Engineer: The target is small ribosomal subunit protein uS17 from Campylobacter hominis: MAFKREIHGLVVKKAGDKTATILVERRVMHPRYRKFVKKFKKYLVHDEKNAVKIGDTISAVECRPLSAKKSFRLKAVLKAGVE

The starting design is a 74-residue minibinder: GEPEDAERALRAALQLVKEKAKGDLEVYRDLAGQAFELFLEEYGSPATRRMLRRLFPRILQEVADEIEEENHHH

Co-folded model of the target and the binder:
């Protein structure tokens, strides 16, 4: 069984029922300068109970694809957004 | 509604960028620009996008001022 990835990110949009878009920081190696640079990437996260709110920081874990672009599910809300 | 939620999320996004920049203003500004472009893609309403474009430089500077203040305390 493959190791399941966990990502942490900021909820930037509720992309529909039971789906949130999160913004996740990544470090990538710049191929020409051979040093790490920081980049952001968006992921779709399944939120079965619609528990997340825009502005929350959450953790999500890799799961079997729930749709073509959705293969992460909510694990926990790490920090609630500002009200 | 959507404008208030979007403003709240933008402020949270720039606080996240501040945390990842670890006091480096150049890194902060670069990451903030990247984050804003990705963030803006989630909003299609022209009015919301215009509001976010007006807000971004203000929030960017507010958080940059926080970084400078924190760097000057020893």
């Amino acid at each position: 069984m493959a190791f399941k990835r966990e990502i942490h990110g900021l909820v930037v949009k509720k992309a529909g029922d039971k789906t949130a878009t999160i913004l996740v920081e990544r470090r990538v190696m710049h191929p020409r300068y051979r040093k790490f640079v920081k980049k952001f990437k968006k992921y779709l996260v399944h939120d079965e109970k619609n528990a997340v709110k825009i502005g929350d920081t959450i953790s999500a874990v890799e799961c079997r694809p729930l749709s073509a672009k959705k293969s992460f599910r909510l694990k926990a809300v790490l920090k609630a957004g500002v009200e | 509604g959507e404008p208030e939620d979007a403003e709240r999320a933008l402020r949270a996004a720039l606080q996240l960028v501040k945390e990842k920049a670890k006091g480096d203003l150049e890194v902060y500004r670069d990451l903030a620009g990247q984050a804003f472009e990705l963030f803006l893609e989630e909003y299609g309403s022209p009015a919301t996008r215009r509001m976010l474009r007006r807000l971004f430089p203000r929030i960017l500077q507010e958080v940059a001022d926080e970084i400078e203040e924190e760097n000057h305390h020893h």

Where do they meet?

Analyst: Two binder helices lie across the target's strands, covering its hydrophobic Leu10, Val12, Leu23 and Phe40. Around that patch, target Lys13, Glu25, Lys38 and Lys42 provide polar contacts. All structures here are predicted, and the outcomes come from scoring their interfaces, not from measurement.

Engineer: The first round is F39W, in helix 2. How does it fare?

Analyst: It is inferior to the start by the score. Binder Phe39 rests against target Val12, while the tryptophan variant has no reliable predicted placement. The larger ring may not fit.

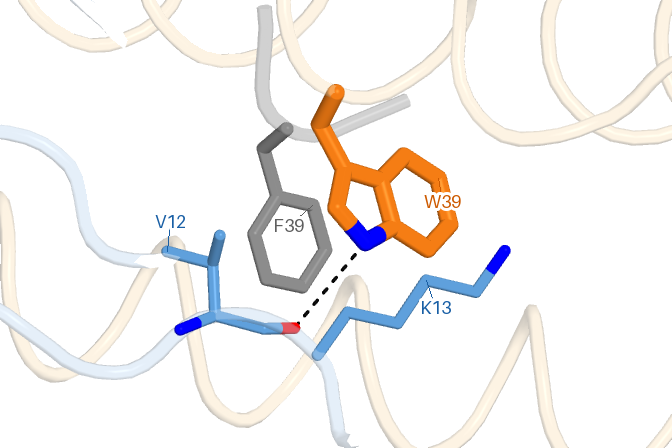
F39W near target Val12 and Lys13, with the old side chain gray, the new one orange and target residues blue. Here and below, any dashes link polar atoms that lie close in one sampled model; a bond that most other predictions lack is treated as absent in the text.

Engineer: What about its neighbor, L38R?

Analyst: That is predicted to impair binding. Binder Leu38 contacts target Leu23, Phe40 and Lys42. With arginine the complex is uncertain, perhaps because a positive charge sits poorly beside that lysine.

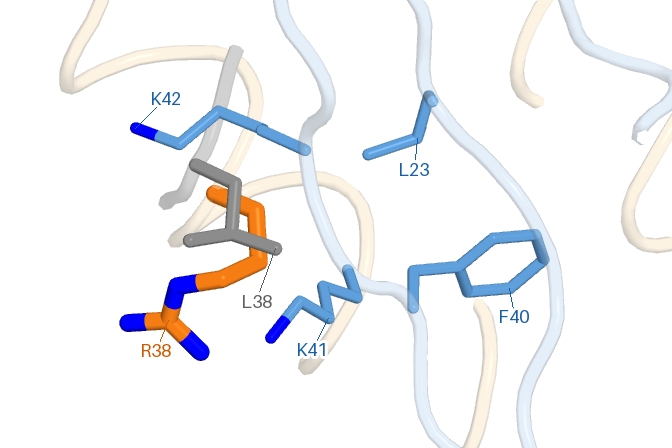
L38R with target Leu23, Phe40, Lys41 and Lys42.

Engineer: And E42K, at the end of helix 2?

Analyst: The reversal is computed to be unfavorable. Binder Glu42 hydrogen-bonds to target Thr21 and forms a salt bridge with target Lys42. Lysine yields no dependable arrangement and plausibly turns attraction into repulsion.

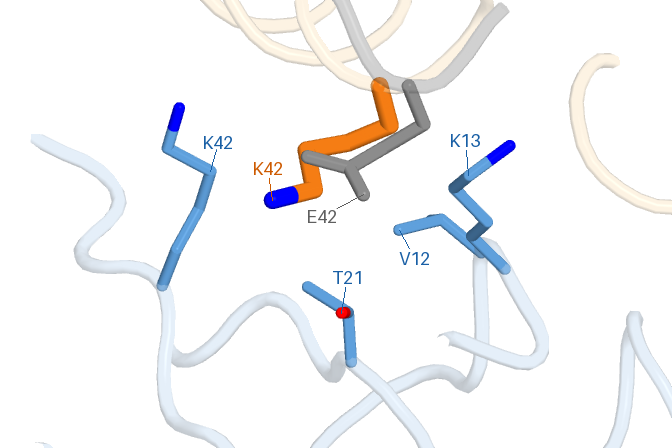
E42K with target Val12, Lys13, Thr21 and Lys42.

Engineer: What does L38E do?

Analyst: It scores about level with the start, which remains the current lead. Glutamate trades leucine's packing for a salt bridge to target Lys42, which may compensate. Elsewhere, binder Gln34 gains a hydrogen bond to target Phe40's backbone, and binder Lys20 loses its salt bridge to target Glu25.

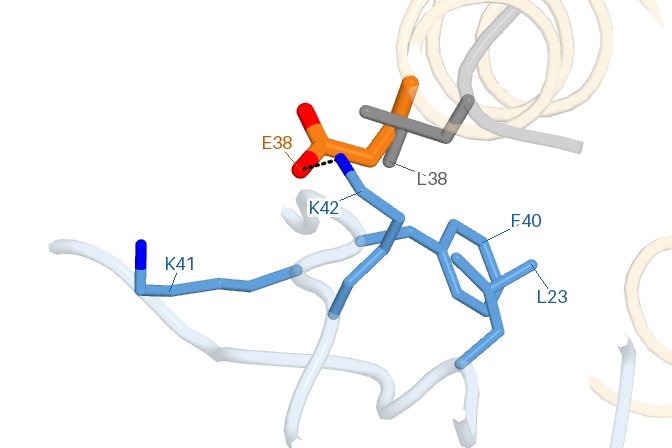
L38E with target Leu23, Phe40, Lys41 and Lys42.

Engineer: How about A9Y, in helix 1?

Analyst: It is inferior by the score. Binder Ala9 only grazes the target around Val12, Ile54 and Gly55. Tyrosine leaves the docking unresolved, suggesting too little room for a ring.

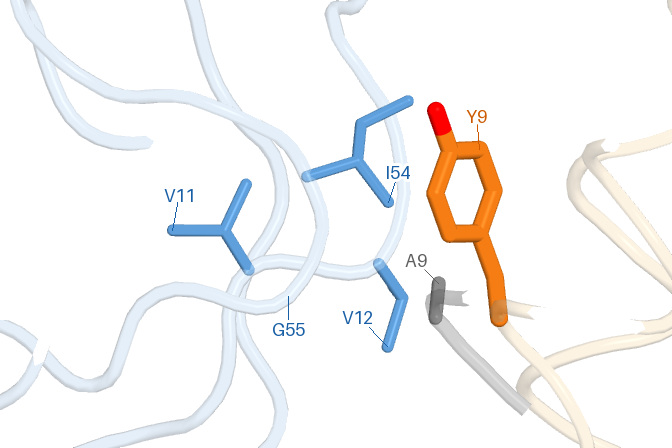
A9Y with target Val11, Val12, Ile54 and Gly55.

Engineer: What happens with E42Y?

Analyst: Binding is predicted to be impaired. No trustworthy complex emerges, but tyrosine lacks the charge that pairs with target Lys42, which may be the cost.

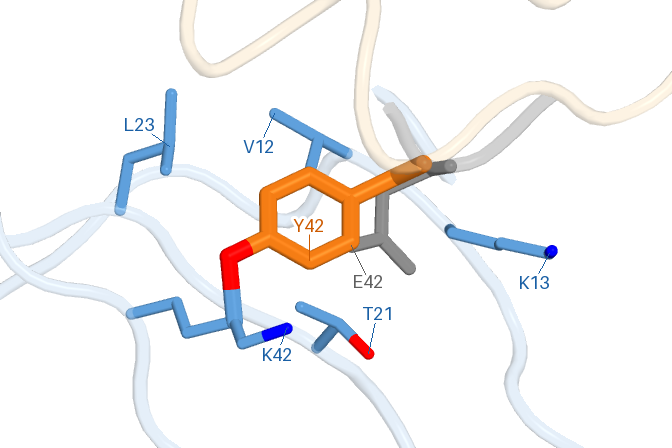
E42Y with target Lys13, Thr21, Leu23 and Lys42.

Engineer: And A13Y, in helix 1?

Analyst: This is computed to be unfavorable. Binder Ala13 lightly brushes target Leu10, and the variant cannot be placed with confidence. Tyrosine's bulk may hold the helix away.

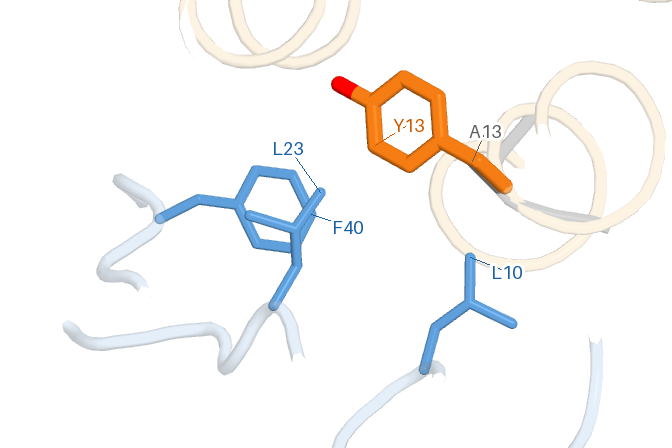
A13Y with target Leu10, Leu23 and Phe40.

Engineer: What about V17A, one turn along?

Analyst: It is far superior by the score and becomes the current lead. Alanine still contacts target Phe40, and binder Ala9, Leu16 and Leu31 gain packing against target Val12, Leu10 and Lys39, respectively. Binder Lys20 loses its salt bridge, and binder Leu38 its contact with target Leu23. The smaller side chain may let both helices settle better.

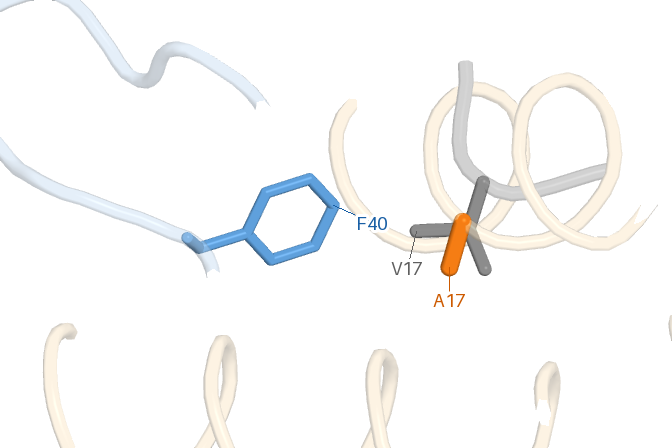
V17A beside target Phe40.

Engineer: On that background, how does A9N do?

Analyst: It is predicted to impair binding greatly. The side chain contacts target Ile54 instead of Val12, and binder Tyr43 loses its hold on target Val12 and Lys13. As with tyrosine, the position seems to resist anything larger than alanine.

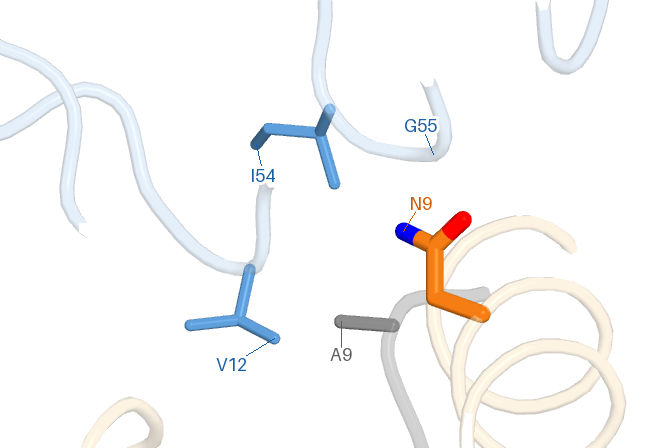
A9N with target Val12, Ile54 and Gly55.

Engineer: And L16F, in helix 1?

Analyst: The score is essentially unchanged, so leucine stays. Phenylalanine keeps target Leu10 and Phe40 and also reaches target Gly9 and Leu23. Meanwhile, the current lead's salt bridge from binder Glu42 to target Lys13 disappears. Broader contact brings no net gain here.

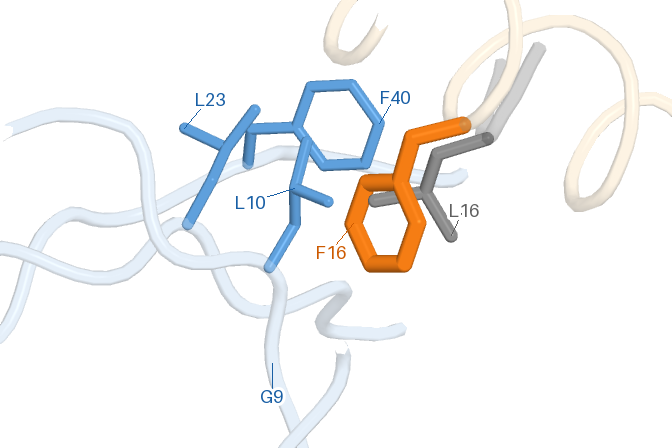
L16F with target Gly9, Leu10, Leu23 and Phe40.

Engineer: What does A12I do in the same helix?

Analyst: It is computed to be unfavorable. Isoleucine retains alanine's contact with target Leu10 and adds target Gly55, while the bridge to target Lys13 is lost. Branching close to the backbone may suit this helical position poorly.

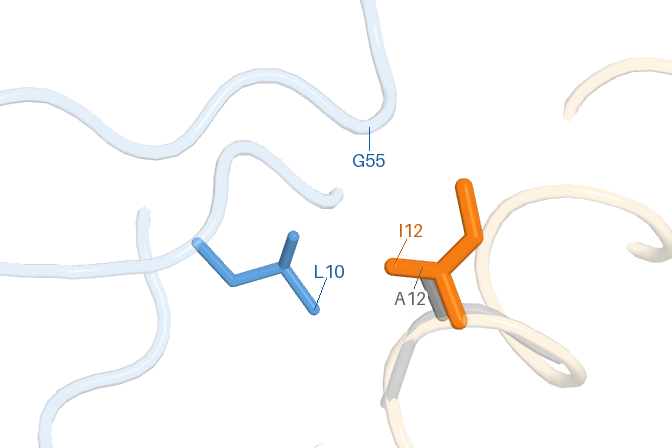
A12I with target Leu10 and Gly55.

Engineer: How about L31Y, in helix 2?

Analyst: By the score, it is far inferior. Binder Leu31 lies against target Lys38, Lys39 and Phe40. Tyrosine misses target Lys39, and binder Ala17 parts from target Phe40, so the ring may wedge this end open.

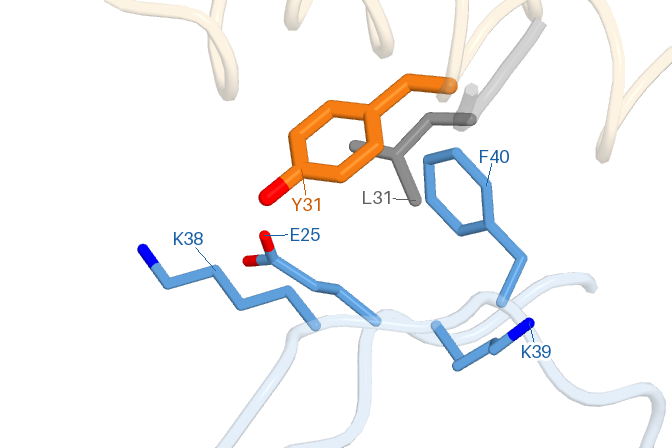
L31Y with target Glu25, Lys38, Lys39 and Phe40.

Engineer: What about F39W again, now with Ala17 in the binder?

Analyst: It is computed to be strongly unfavorable. Tryptophan still meets target Val12, but binder Tyr43 loses its hydrogen bond to that residue's backbone, and the bridge to target Lys13 goes too. The extra bulk probably displaces its neighbors.

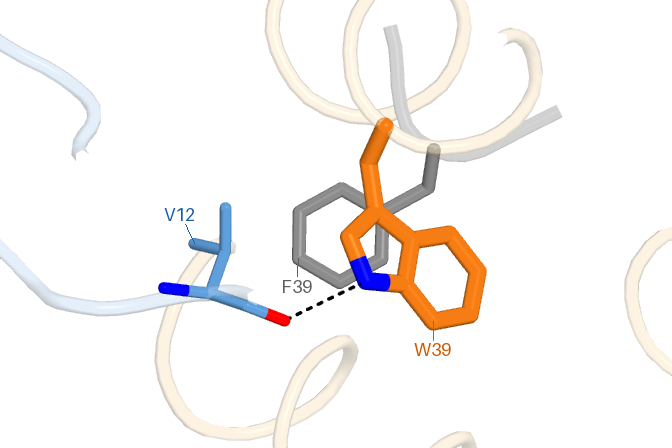
F39W beside target Val12.

Engineer: And E42D?

Analyst: It roughly ties with the current lead and is not kept. Aspartate gives up the packing and salt bridge with target Lys13, but preserves the backbone hydrogen bond there and the bridge to target Lys42. Given the lysine and tyrosine rounds, charge appears to matter more than length.

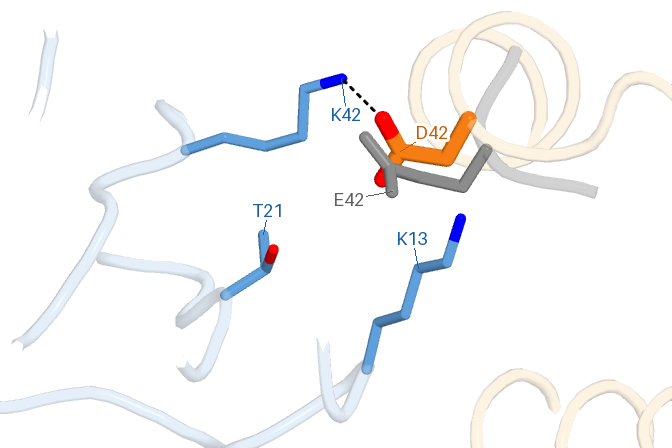
E42D with target Lys13, Thr21 and Lys42.

Engineer: What happens with D5Q, early in helix 1?

Analyst: The mutation is computed to be neutral, and aspartate stays. Both side chains lean on target Ile54, so the charge seems dispensable.

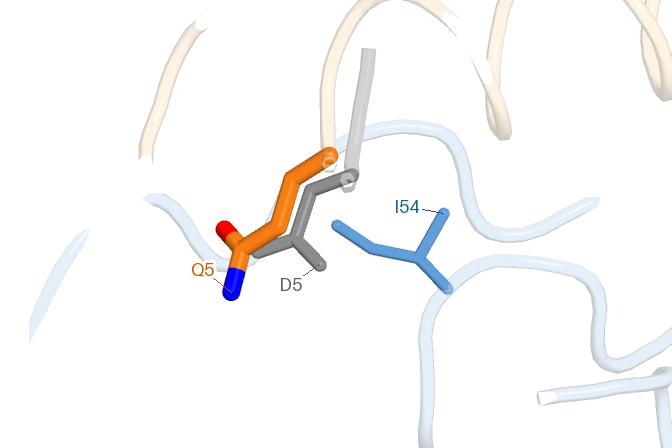
D5Q beside target Ile54.

Engineer: How does A35L fare, in helix 2?

Analyst: It is predicted to impair binding severely. Leucine adds target Leu23 to alanine's contact with target Phe40, but binder Ala17 loses that phenylalanine and binder Leu31 loses target Lys39. It may prop the helices off the surface.

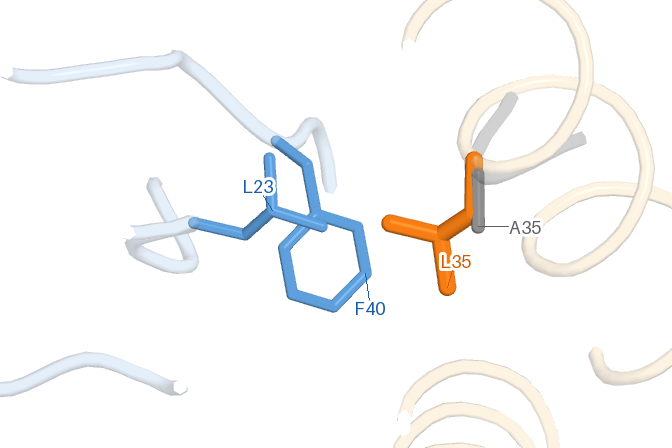
A35L with target Leu23 and Phe40.

Engineer: And A12L?

Analyst: The score hardly moves, so alanine remains. Where alanine sits against target Leu10, leucine only skims it and target Gly55. Size alone therefore seems not to explain the isoleucine result.

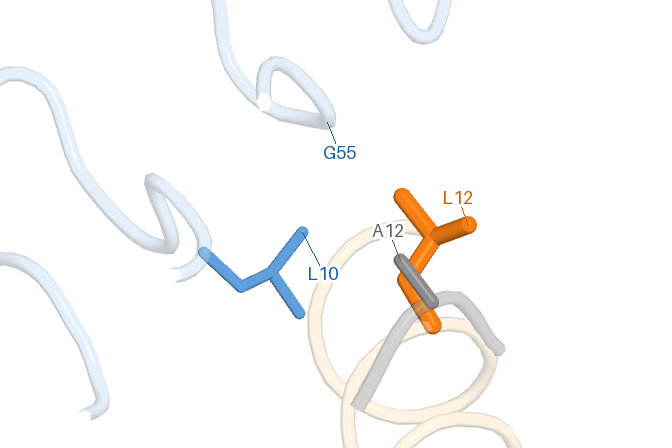
A12L with target Leu10 and Gly55.

Engineer: What about D5E?

Analyst: It is inferior by the score. Contact with target Ile54 persists, while binder Glu42 loses its bridge to target Lys13. Neutral variants lose that bridge too, so the contacts leave this unexplained.

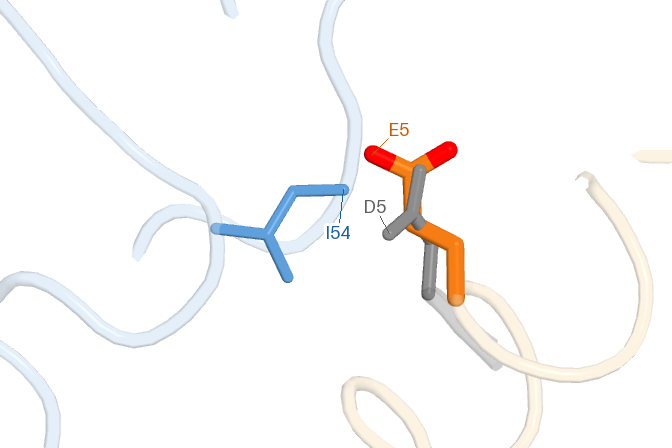
D5E beside target Ile54.

Engineer: How does F39L do?

Analyst: It is predicted to improve binding and becomes the current lead. Leucine keeps the contact with target Val12, and binder Leu38 regains target Leu23, although binder Glu42 loses its packing and salt bridge with target Lys13. Together with both tryptophan rounds, this suggests that a smaller hydrophobic side chain fits more easily.

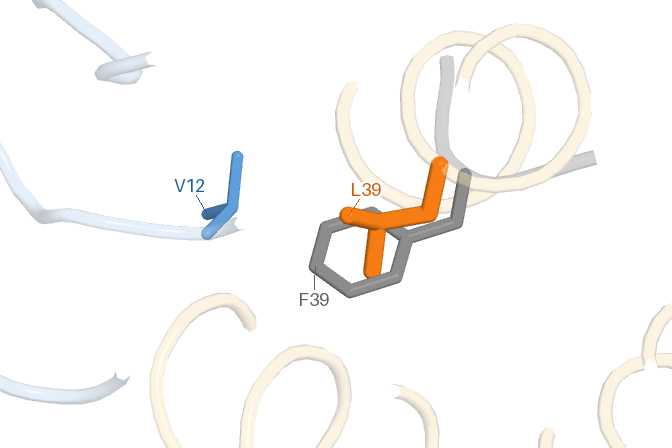
F39L beside target Val12.

Engineer: Which design is best overall?

Analyst: V17A+F39L is far superior to the start by the score, and its interface is confidently predicted. Its sequence is: GEPEDAERALRAALQLAKEKAKGDLEVYRDLAGQAFELLLEEYGSPATRRMLRRLFPRILQEVADEIEEENHHH

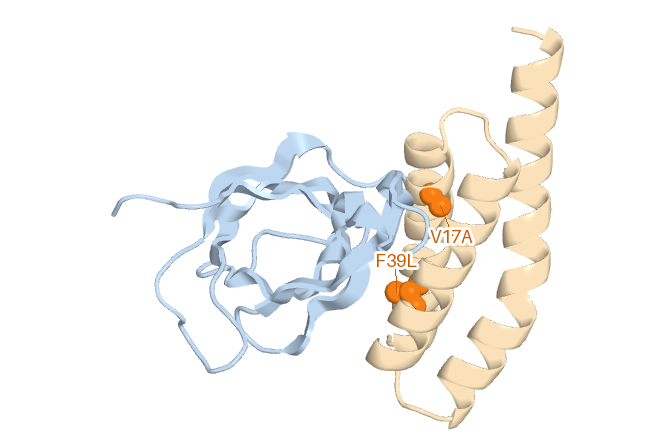
The whole final complex, with the target pale blue, the binder pale orange and the V17A+F39L side chains as orange spheres.

Engineer: What does this target want from a binder?

Analyst: The predictions favor two helices lying close against target Leu10, Val12, Leu23 and Phe40. Binder leucines 16, 31, 38 and 39 supply the hydrophobic packing, with phenylalanine tolerated at 16 and, in the starting design, glutamate at 38. Alanine suits binder positions 9, 12, 13, 17 and 35, though 12 also accepts leucine.

At the rim, they favor an acidic residue at binder position 42, facing target Lys42 alongside binder Glu41. Binder Gln34 and Tyr43 hydrogen-bond to the target's backbone in the model, although no round tests them directly.

They disfavor positive charge at binder positions 38 and 42, tyrosine at 9, 13, 31 or 42, and tryptophan at 39. Asparagine at 9, isoleucine at 12, leucine at 35 and glutamate at 5 also score poorly. On this surface, modest side chains that seem to let the helices sit close generally fare better than added bulk.